# Refining a nanobody against an anti-sigma factor antagonist

The target was an anti-sigma factor antagonist.

Target sequence: MAEEHMTDAQSTEQAPHPGSGLSVTATTAHDACVLTLAGEIDHDTGETLRHALDPSLTGRPRIVADLRQVTFMDSSGINILLTAHHTATAAGGWLRLAAPTPAVLRTLQIVGLDQIIDCRPTLQDALDG

Starting nanobody, numbered sequentially rather than by an antibody scheme: DVQLVESGGGLVQPGGSLRLSCAASGFTGPIIEFGWFRQAPGKEREFIGAIYEAIGLPYYAISERGRFTISRDNSKNTLYLQMNSLRPEDTAVYYCAAKVSTRGKYPRGGGMDYWGQGTLVTVSS

Folding the sequences together gives this model.
Amino acid sequence: MAEEHMTDAQSTEQAPHPGSGLSVTATTAHDACVLTLAGEIDHDTGETLRHALDPSLTGRPRIVADLRQVTFMDSSGINILLTAHHTATAAGGWLRLAAPTPAVLRTLQIVGLDQIIDCRPTLQDALDG
Amino acid sequence: DVQLVESGGGLVQPGGSLRLSCAASGFTGPIIEFGWFRQAPGKEREFIGAIYEAIGLPYYAISERGRFTISRDNSKNTLYLQMNSLRPEDTAVYYCAAKVSTRGKYPRGGGMDYWGQGTLVTVSS
Repeated sequence: MAEEHMTDAQSTEQAPHPGSGLSVTATTAHDACVLTLAGEIDHDTGETLRHALDPSLTGRPRIVADLRQVTFMDSSGINILLTAHHTATAAGGWLRLAAPTPAVLRTLQIVGLDQIIDCRPTLQDALDG
Repeated sequence: DVQLVESGGGLVQPGGSLRLSCAASGFTGPIIEFGWFRQAPGKEREFIGAIYEAIGLPYYAISERGRFTISRDNSKNTLYLQMNSLRPEDTAVYYCAAKVSTRGKYPRGGGMDYWGQGTLVTVSS
């Protein structure tokens, strides 16, 4: 599956808006929806993340959350990821996390989220299975 | 042997309340997540909520916001589900489930490791 290029012709929201704090770009790769996230994941941006992770909306119960451009994540983000994980698993799919930044990776490891949700160091690793 | 045993199910009228218990025994490793699911007849299993031990606070599927409360007995391996304002749509078999630490080389995605046999909740109109 060729990855769909997100161009400026379709959206002015490829970069985070000053007031949003989190931007989400969706593409398809293989049999998965790839969500490229940028910015901060916290209480103020949580609903944006929650809706993007809903597998019923993507039509594909297999989701990769690409965290390469996520600079911060708090406990609300952890809870949203856990909820999305259980929802995807119940639908016969999965959620994988890819390429967390050093700050986010430290958070994931301290709380042990990598014992529940499959976390991979690169996007390609997350897509290869 | 590892066991999860649900109790407290039964028949309740719409608008009523019910408290389910899940007693955990026989675990040799730490439980890192402890939670509740349900399955109504003819439907897929639905996540309700869980306690993630690293944070220690319950979290819930969005559809159950405000009516259900998960708690754990600090002195025991017992998880509770308090259900309020029950509706006929809440009729289901309720299961508790646990995830244990399995640090190693294998992927850690997937569902819970252990499941109870379930307890039936019937909300009659």

All structures and effects on binding were predicted by computer, and none was measured.

## The CDR3 loop

Step 1. Introducing Arg108Val into the binder left its predicted affinity for the target about the same. Arg108, in CDR3, only grazed the target's Asp114, Ile116 and Asp118, whereas the shorter valine packed against the target's Gln115. Two hydrogen bonds also appeared, one from the backbone of binder Thr102 to target Gln115 and one between the backbones of binder Gly109 and target Ile116. These additions brought no net advantage, and the starting design remained the running best.

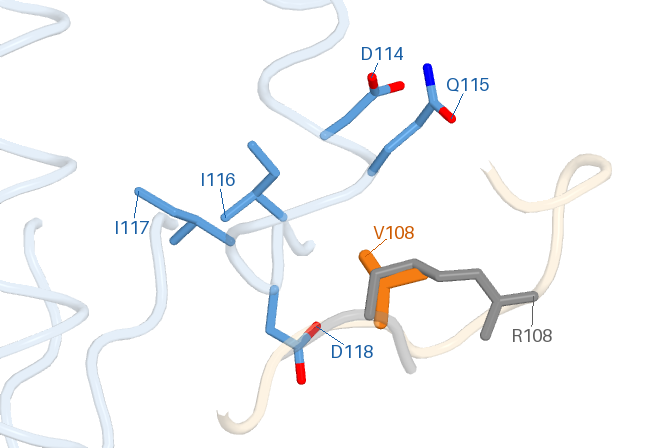
Arg108Val beside target residues Asp114 to Asp118, with the old side chain in gray, the new one in orange and the target's residues in blue. The close-ups each come from a single predicted structure, whose polar contacts are dashed; the discussion ignores those that don't recur across predictions.

Step 2. For binding to the target, Tyr106Lys was predicted to be beneficial. Neither tyrosine nor lysine made a lasting contact with the target from this CDR3 position, but elsewhere in the loop Lys99 began to pack against the target's Ile116. The effect was therefore probably indirect: exchanging an aromatic ring for a flexible, charged side chain may have let the loop settle differently. The mutation was carried forward in the running best.

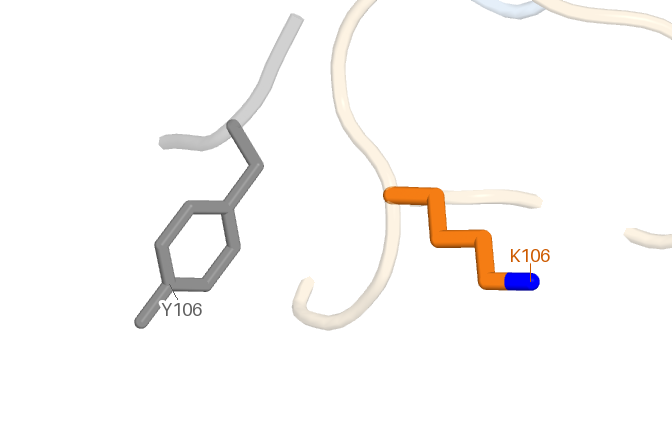
Tyr106Lys, with the old binder laid onto the new pose and no target residue near enough to be drawn.

Step 3. What Gly111Leu produced was far weaker predicted binding. The binder's Gly111, also in CDR3, had only brushed the target's Thr89, yet with leucine there the nanobody could not be placed on the target with confidence. Glycine fits tight spaces and adopts backbone angles that are costly for other residues, and the loop may have depended on either property. Glycine was retained.

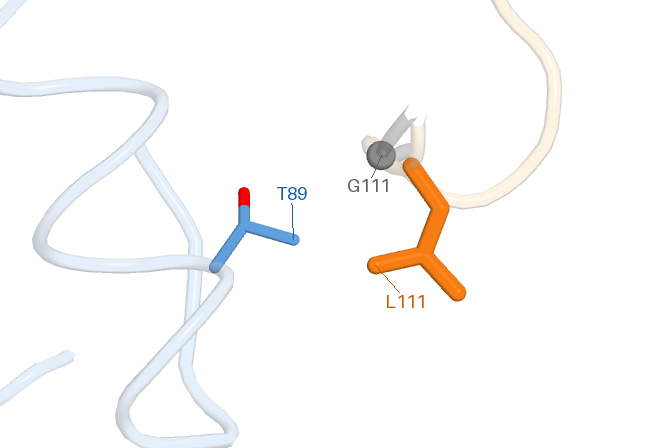
Gly111Leu in the binder, shown with the target's Thr89.

Step 4. In this binder, Ser101Phe reduced predicted binding. The CDR3 serine had formed a hydrogen bond with the target's Gln115. Phenylalanine merely rested against that residue, and the binder's Tyr52 lost its packing against target Leu113. A small hydroxyl group appeared to be a better partner for the polar glutamine than a bulky ring, and the mutation was set aside.

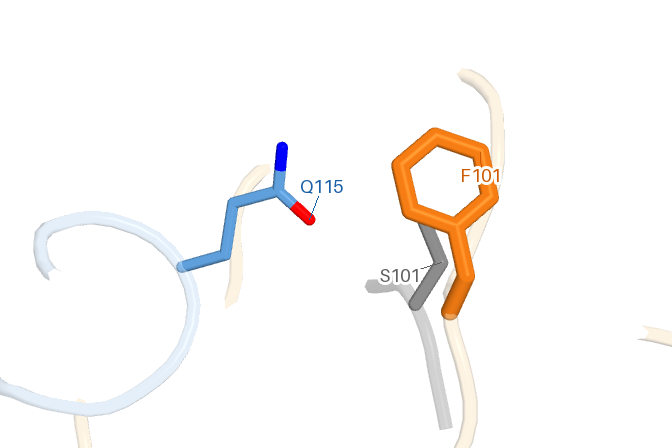
Ser101Phe next to the target's Gln115.

## Around the target's His86

Step 5. Introducing Glu33Ala into the binder sharply lowered its predicted affinity. In the running best, Glu33 of CDR1 was hydrogen-bonded to the target's His86 and packed against both that histidine and the target's Ile116. The alanine variant gave no reliable model of the complex. A methyl group can neither accept a hydrogen bond nor reach as far as glutamate, so the mutation probably removed polar and packing interactions together. Glutamate stayed.

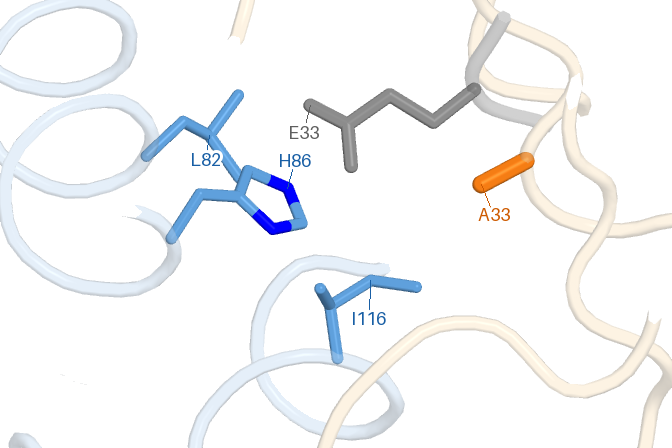
Glu33Ala with the target's Leu82, His86 and Ile116.

Step 6. For binding to the target, Met112Gln was computed to be highly detrimental. The binder's Met112, in CDR3, also lay against the target's His86, and its replacement left the binding pose uncertain. Glutamine is about as long as methionine but ends in a polar amide, which is costly to remove from water. The result suggested that length alone was not enough at this position, and the mutation was dropped.

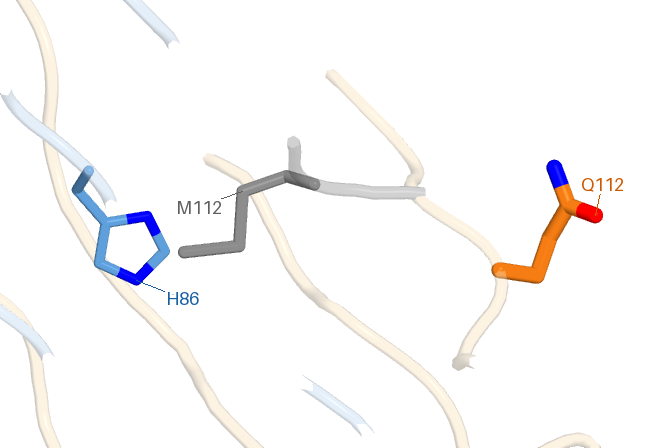
Met112Gln near the target's His86, with the variant laid onto the earlier design's pose.

Step 7. What Met112Leu produced at the same position was weaker predicted binding. Leucine still packed against the target's His86, and the loss was smaller than with glutamine. Taken together, the two variants suggested that nonpolar character mattered most and shape came second, since unbranched, flexible methionine can adapt to a ring more readily than branched leucine. The running best kept methionine.

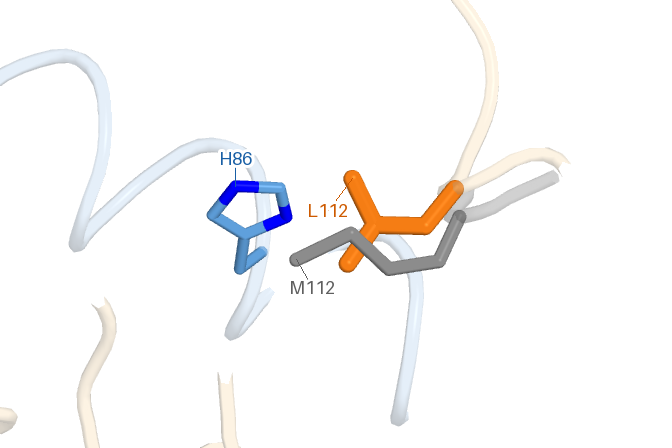
Met112Leu beside the target's His86.

## The target surface from Val111 to Ile116

Step 8. In this binder, Ala54Ser reduced modelled binding. Ala54, in CDR2, sat against the target's Val111. Serine preserved that contact and added a hydrogen bond to the valine's backbone. A hydroxyl group must give up water to enter an interface, however, and beside a nonpolar side chain the new bond may not have repaid that cost. Serine was not adopted.

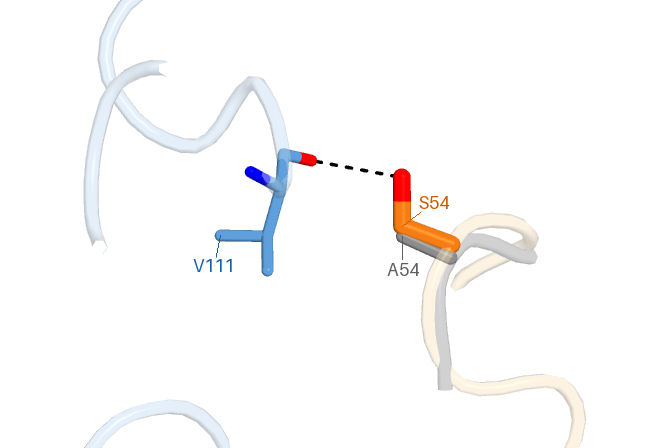
Ala54Ser with the target's Val111.

Step 9. Introducing Ile32Arg into CDR1 lowered the binder's predicted affinity. Isoleucine had made a hydrophobic contact with the target's Ile116, while arginine only skimmed the target's Gly112, Gln115 and Ile116. The contact between binder Tyr52 and target Leu113 was lost as well. The long, charged side chain seemed a poor substitute for compact nonpolar packing, and the running best was unchanged.

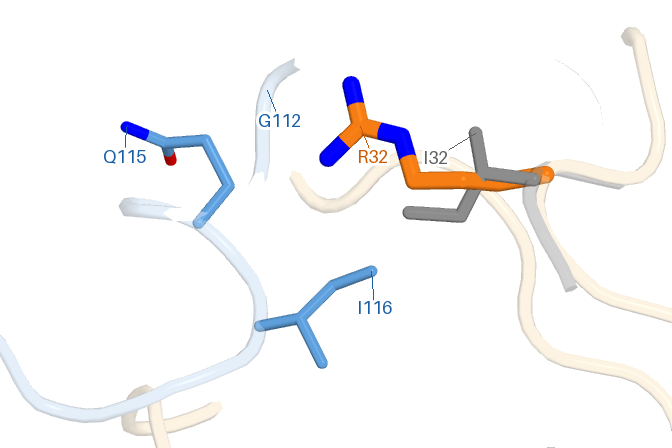
Ile32Arg with the target's Gly112, Gln115 and Ile116.

Step 10. For binding to the target, Glu33Leu was predicted to be detrimental. Leucine maintained the packing against the target's Ile116 but neither hydrogen-bonded to nor packed against its His86. The penalty was milder than that of alanine, plausibly because a larger hydrophobic side chain still did part of glutamate's work. The mutation was not carried forward.

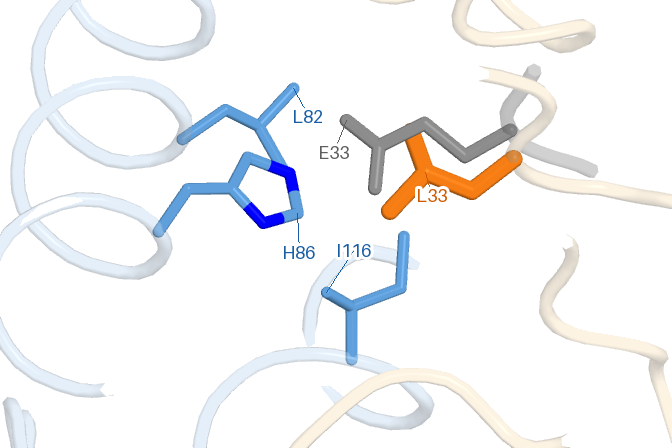
Glu33Leu among the target's Leu82, His86 and Ile116.

Step 11. What Ile32Phe produced was much weaker computed binding. Where isoleucine had fitted against the target's Ile116, phenylalanine yielded no trustworthy pose from which to read contacts. Because the ring is also hydrophobic, its size or shape was the likelier difficulty. Both replacements tried at position 32 were larger than isoleucine, which pointed to limited room there, and isoleucine was kept.

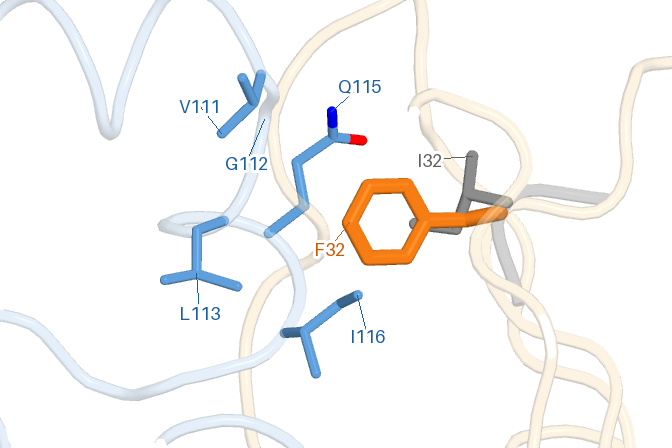
Ile32Phe laid onto the earlier design's pose, with the target's Val111, Gly112, Leu113, Gln115 and Ile116.

Step 12. In this binder, Lys99Arg reduced predicted binding. The exchange conserved the positive charge of this CDR3 residue, and both side chains packed against the target's Ile116. The visible difference lay elsewhere, as binder Tyr52 again lost its contact with target Leu113. Arginine's broad guanidinium group may have shifted the fit of the neighboring loops. Lysine remained in the running best.

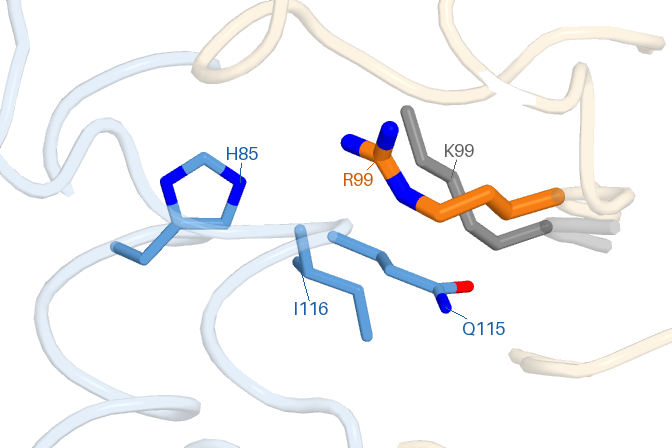
Lys99Arg with the target's His85, Gln115 and Ile116.

## The CDR2 and CDR1 contacts

Step 13. Introducing Tyr52Phe into the binder raised its predicted affinity for the target. In the running best, this CDR2 tyrosine packed against the target's Ile78, Leu82, Leu113 and Ile116 and formed hydrogen bonds to the target backbone at Val111 and Leu113. Phenylalanine gave up those bonds, preserved all the packing and also packed against Val111.

The target side chains around the ring were aliphatic, so a reasonable inference was that the hydroxyl cost more to bury than its hydrogen bonds returned, or that the ring sat more snugly without it. Tyr52Phe joined Tyr106Lys in the running best.

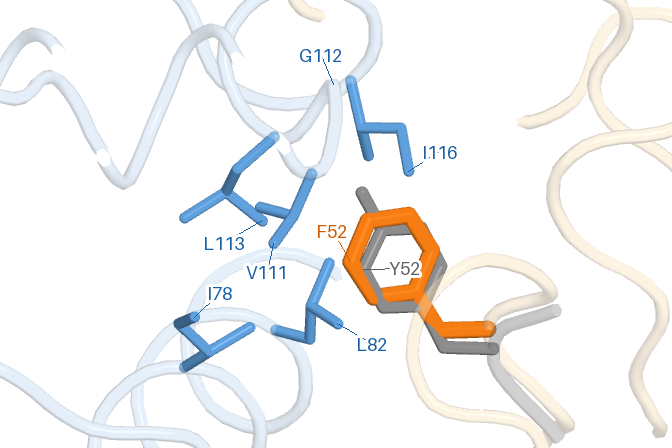
Tyr52Phe among the target's Ile78, Leu82, Val111, Gly112, Leu113 and Ile116.

Step 14. Glu33Leu, now made alongside Phe52, was again predicted to be detrimental to binding. As before, leucine retained the contact with target Ile116 and lost those with His86. This time the binder's Phe37 and Met112 also ceased to pack against that histidine, and its Phe47 lost contact with target Thr83. Glu33 thus appeared to help seat the surrounding residues against this target helix, and it was retained.

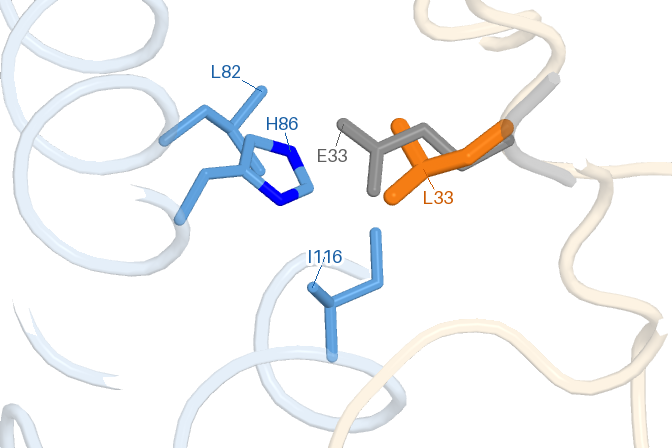
Glu33Leu in the Phe52 binder, with the target's Leu82, His86 and Ile116.

Step 15. What Phe52Asp produced was far weaker predicted binding. The ring had been in contact with the target's Ile78, Leu82, Val111, Leu113 and Ile116, and with aspartate no dependable arrangement of the two proteins emerged. A short carboxylate side chain would be expected to leave much of that hydrophobic patch uncovered while placing a charge among nonpolar groups. Phenylalanine stayed.

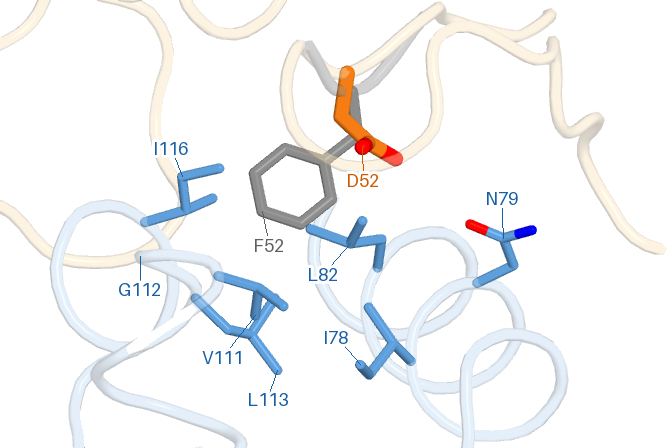
Phe52Asp laid onto the earlier design's pose, with target residues including Ile78, Leu82, Val111, Leu113 and Ile116.

Step 16. In this binder, Ala54Gln greatly reduced modelled binding. Like alanine, glutamine packed against the target's Val111, and it also formed a hydrogen bond to the backbone of target Ile110. As with serine, an extra hydrogen bond accompanied a poorer result. The larger penalty may have reflected the combination of polarity and bulk, and the mutation was discarded.

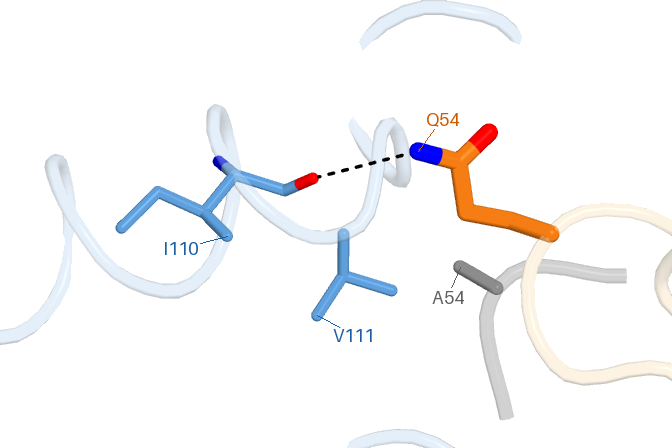
Ala54Gln with the target's Ile110 and Val111.

Step 17. Introducing Ala54Phe into the binder lowered its expected affinity. The ring extended alanine's packing against target Val111 to target Gly112, so the contacts alone did not explain the loss. A small polar residue, a large polar residue and a large nonpolar residue had all fared worse than alanine, which suggested that the position suited a side chain both small and nonpolar. Alanine was kept.

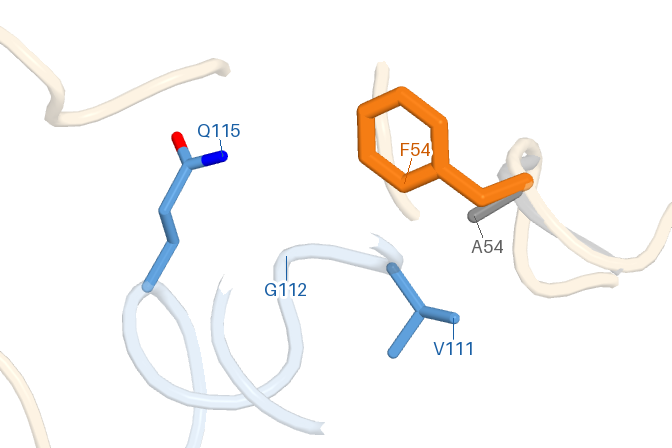
Ala54Phe with the target's Val111, Gly112 and Gln115.

Step 18. For binding to the target, Glu33Gln was predicted to be strongly detrimental. Glutamine still formed a hydrogen bond with the target's His86 and lay against its Ile116, although it no longer packed against the histidine. So modest a change in contacts hardly accounted for so large a loss.

The missing negative charge was a possible cause, since a carboxylate can pair with histidine more strongly than an amide can. Alanine, leucine and glutamine all lacked that charge, and leucine may have suffered least because its hydrophobic packing offered some compensation. The running best kept Glu33.

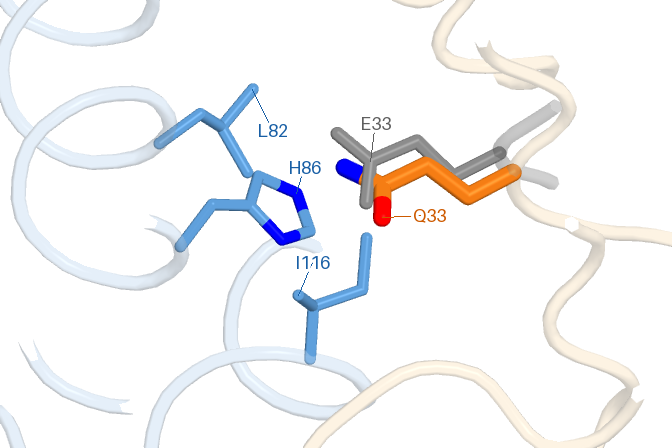
Glu33Gln with the target's Leu82, His86 and Ile116.

## The interface as a whole

The best design overall was Tyr52Phe + Tyr106Lys. Its predicted binding was far better than that of the starting nanobody, and its interface was modelled with moderate confidence.

Final sequence: DVQLVESGGGLVQPGGSLRLSCAASGFTGPIIEFGWFRQAPGKEREFIGAIFEAIGLPYYAISERGRFTISRDNSKNTLYLQMNSLRPEDTAVYYCAAKVSTRGKKPRGGGMDYWGQGTLVTVSS

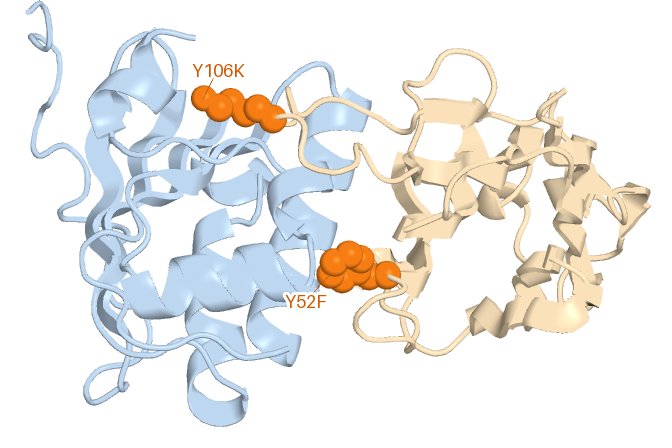
The final complex, with the target in pale blue, the binder in pale orange and the side chains from Tyr52Phe + Tyr106Lys as orange spheres.

The predictions favored a binder that engaged two neighboring features of the target. The first was the hydrophobic patch formed by Ile78, Leu82, Val111, Leu113 and Ile116. Among the residues tried, it was best matched by a plain aromatic ring at binder position 52, flanked by a small alanine at 54, a compact isoleucine at 32 and lysine rather than arginine at 99.

The second was the target's His86, which was best served by a negatively charged glutamate at binder position 33 and a flexible, nonpolar methionine at 112. The binder's Phe37, Phe47 and Tyr59 also contacted this histidine, although they were never varied. Within CDR3, the predictions preferred serine at 101 as a partner for target Gln115, glycine at 111, and lysine over tyrosine at 106, despite that position's lack of steady contact with the target.

The models disfavored charge at binder positions 32 and 52, polar groups at 54 and 112, added bulk at 32, 54, 101 and 111, and every tested replacement of Glu33. On this surface, matching the size and polarity of each side chain to its surroundings was a better guide to predicted binding than adding hydrogen bonds.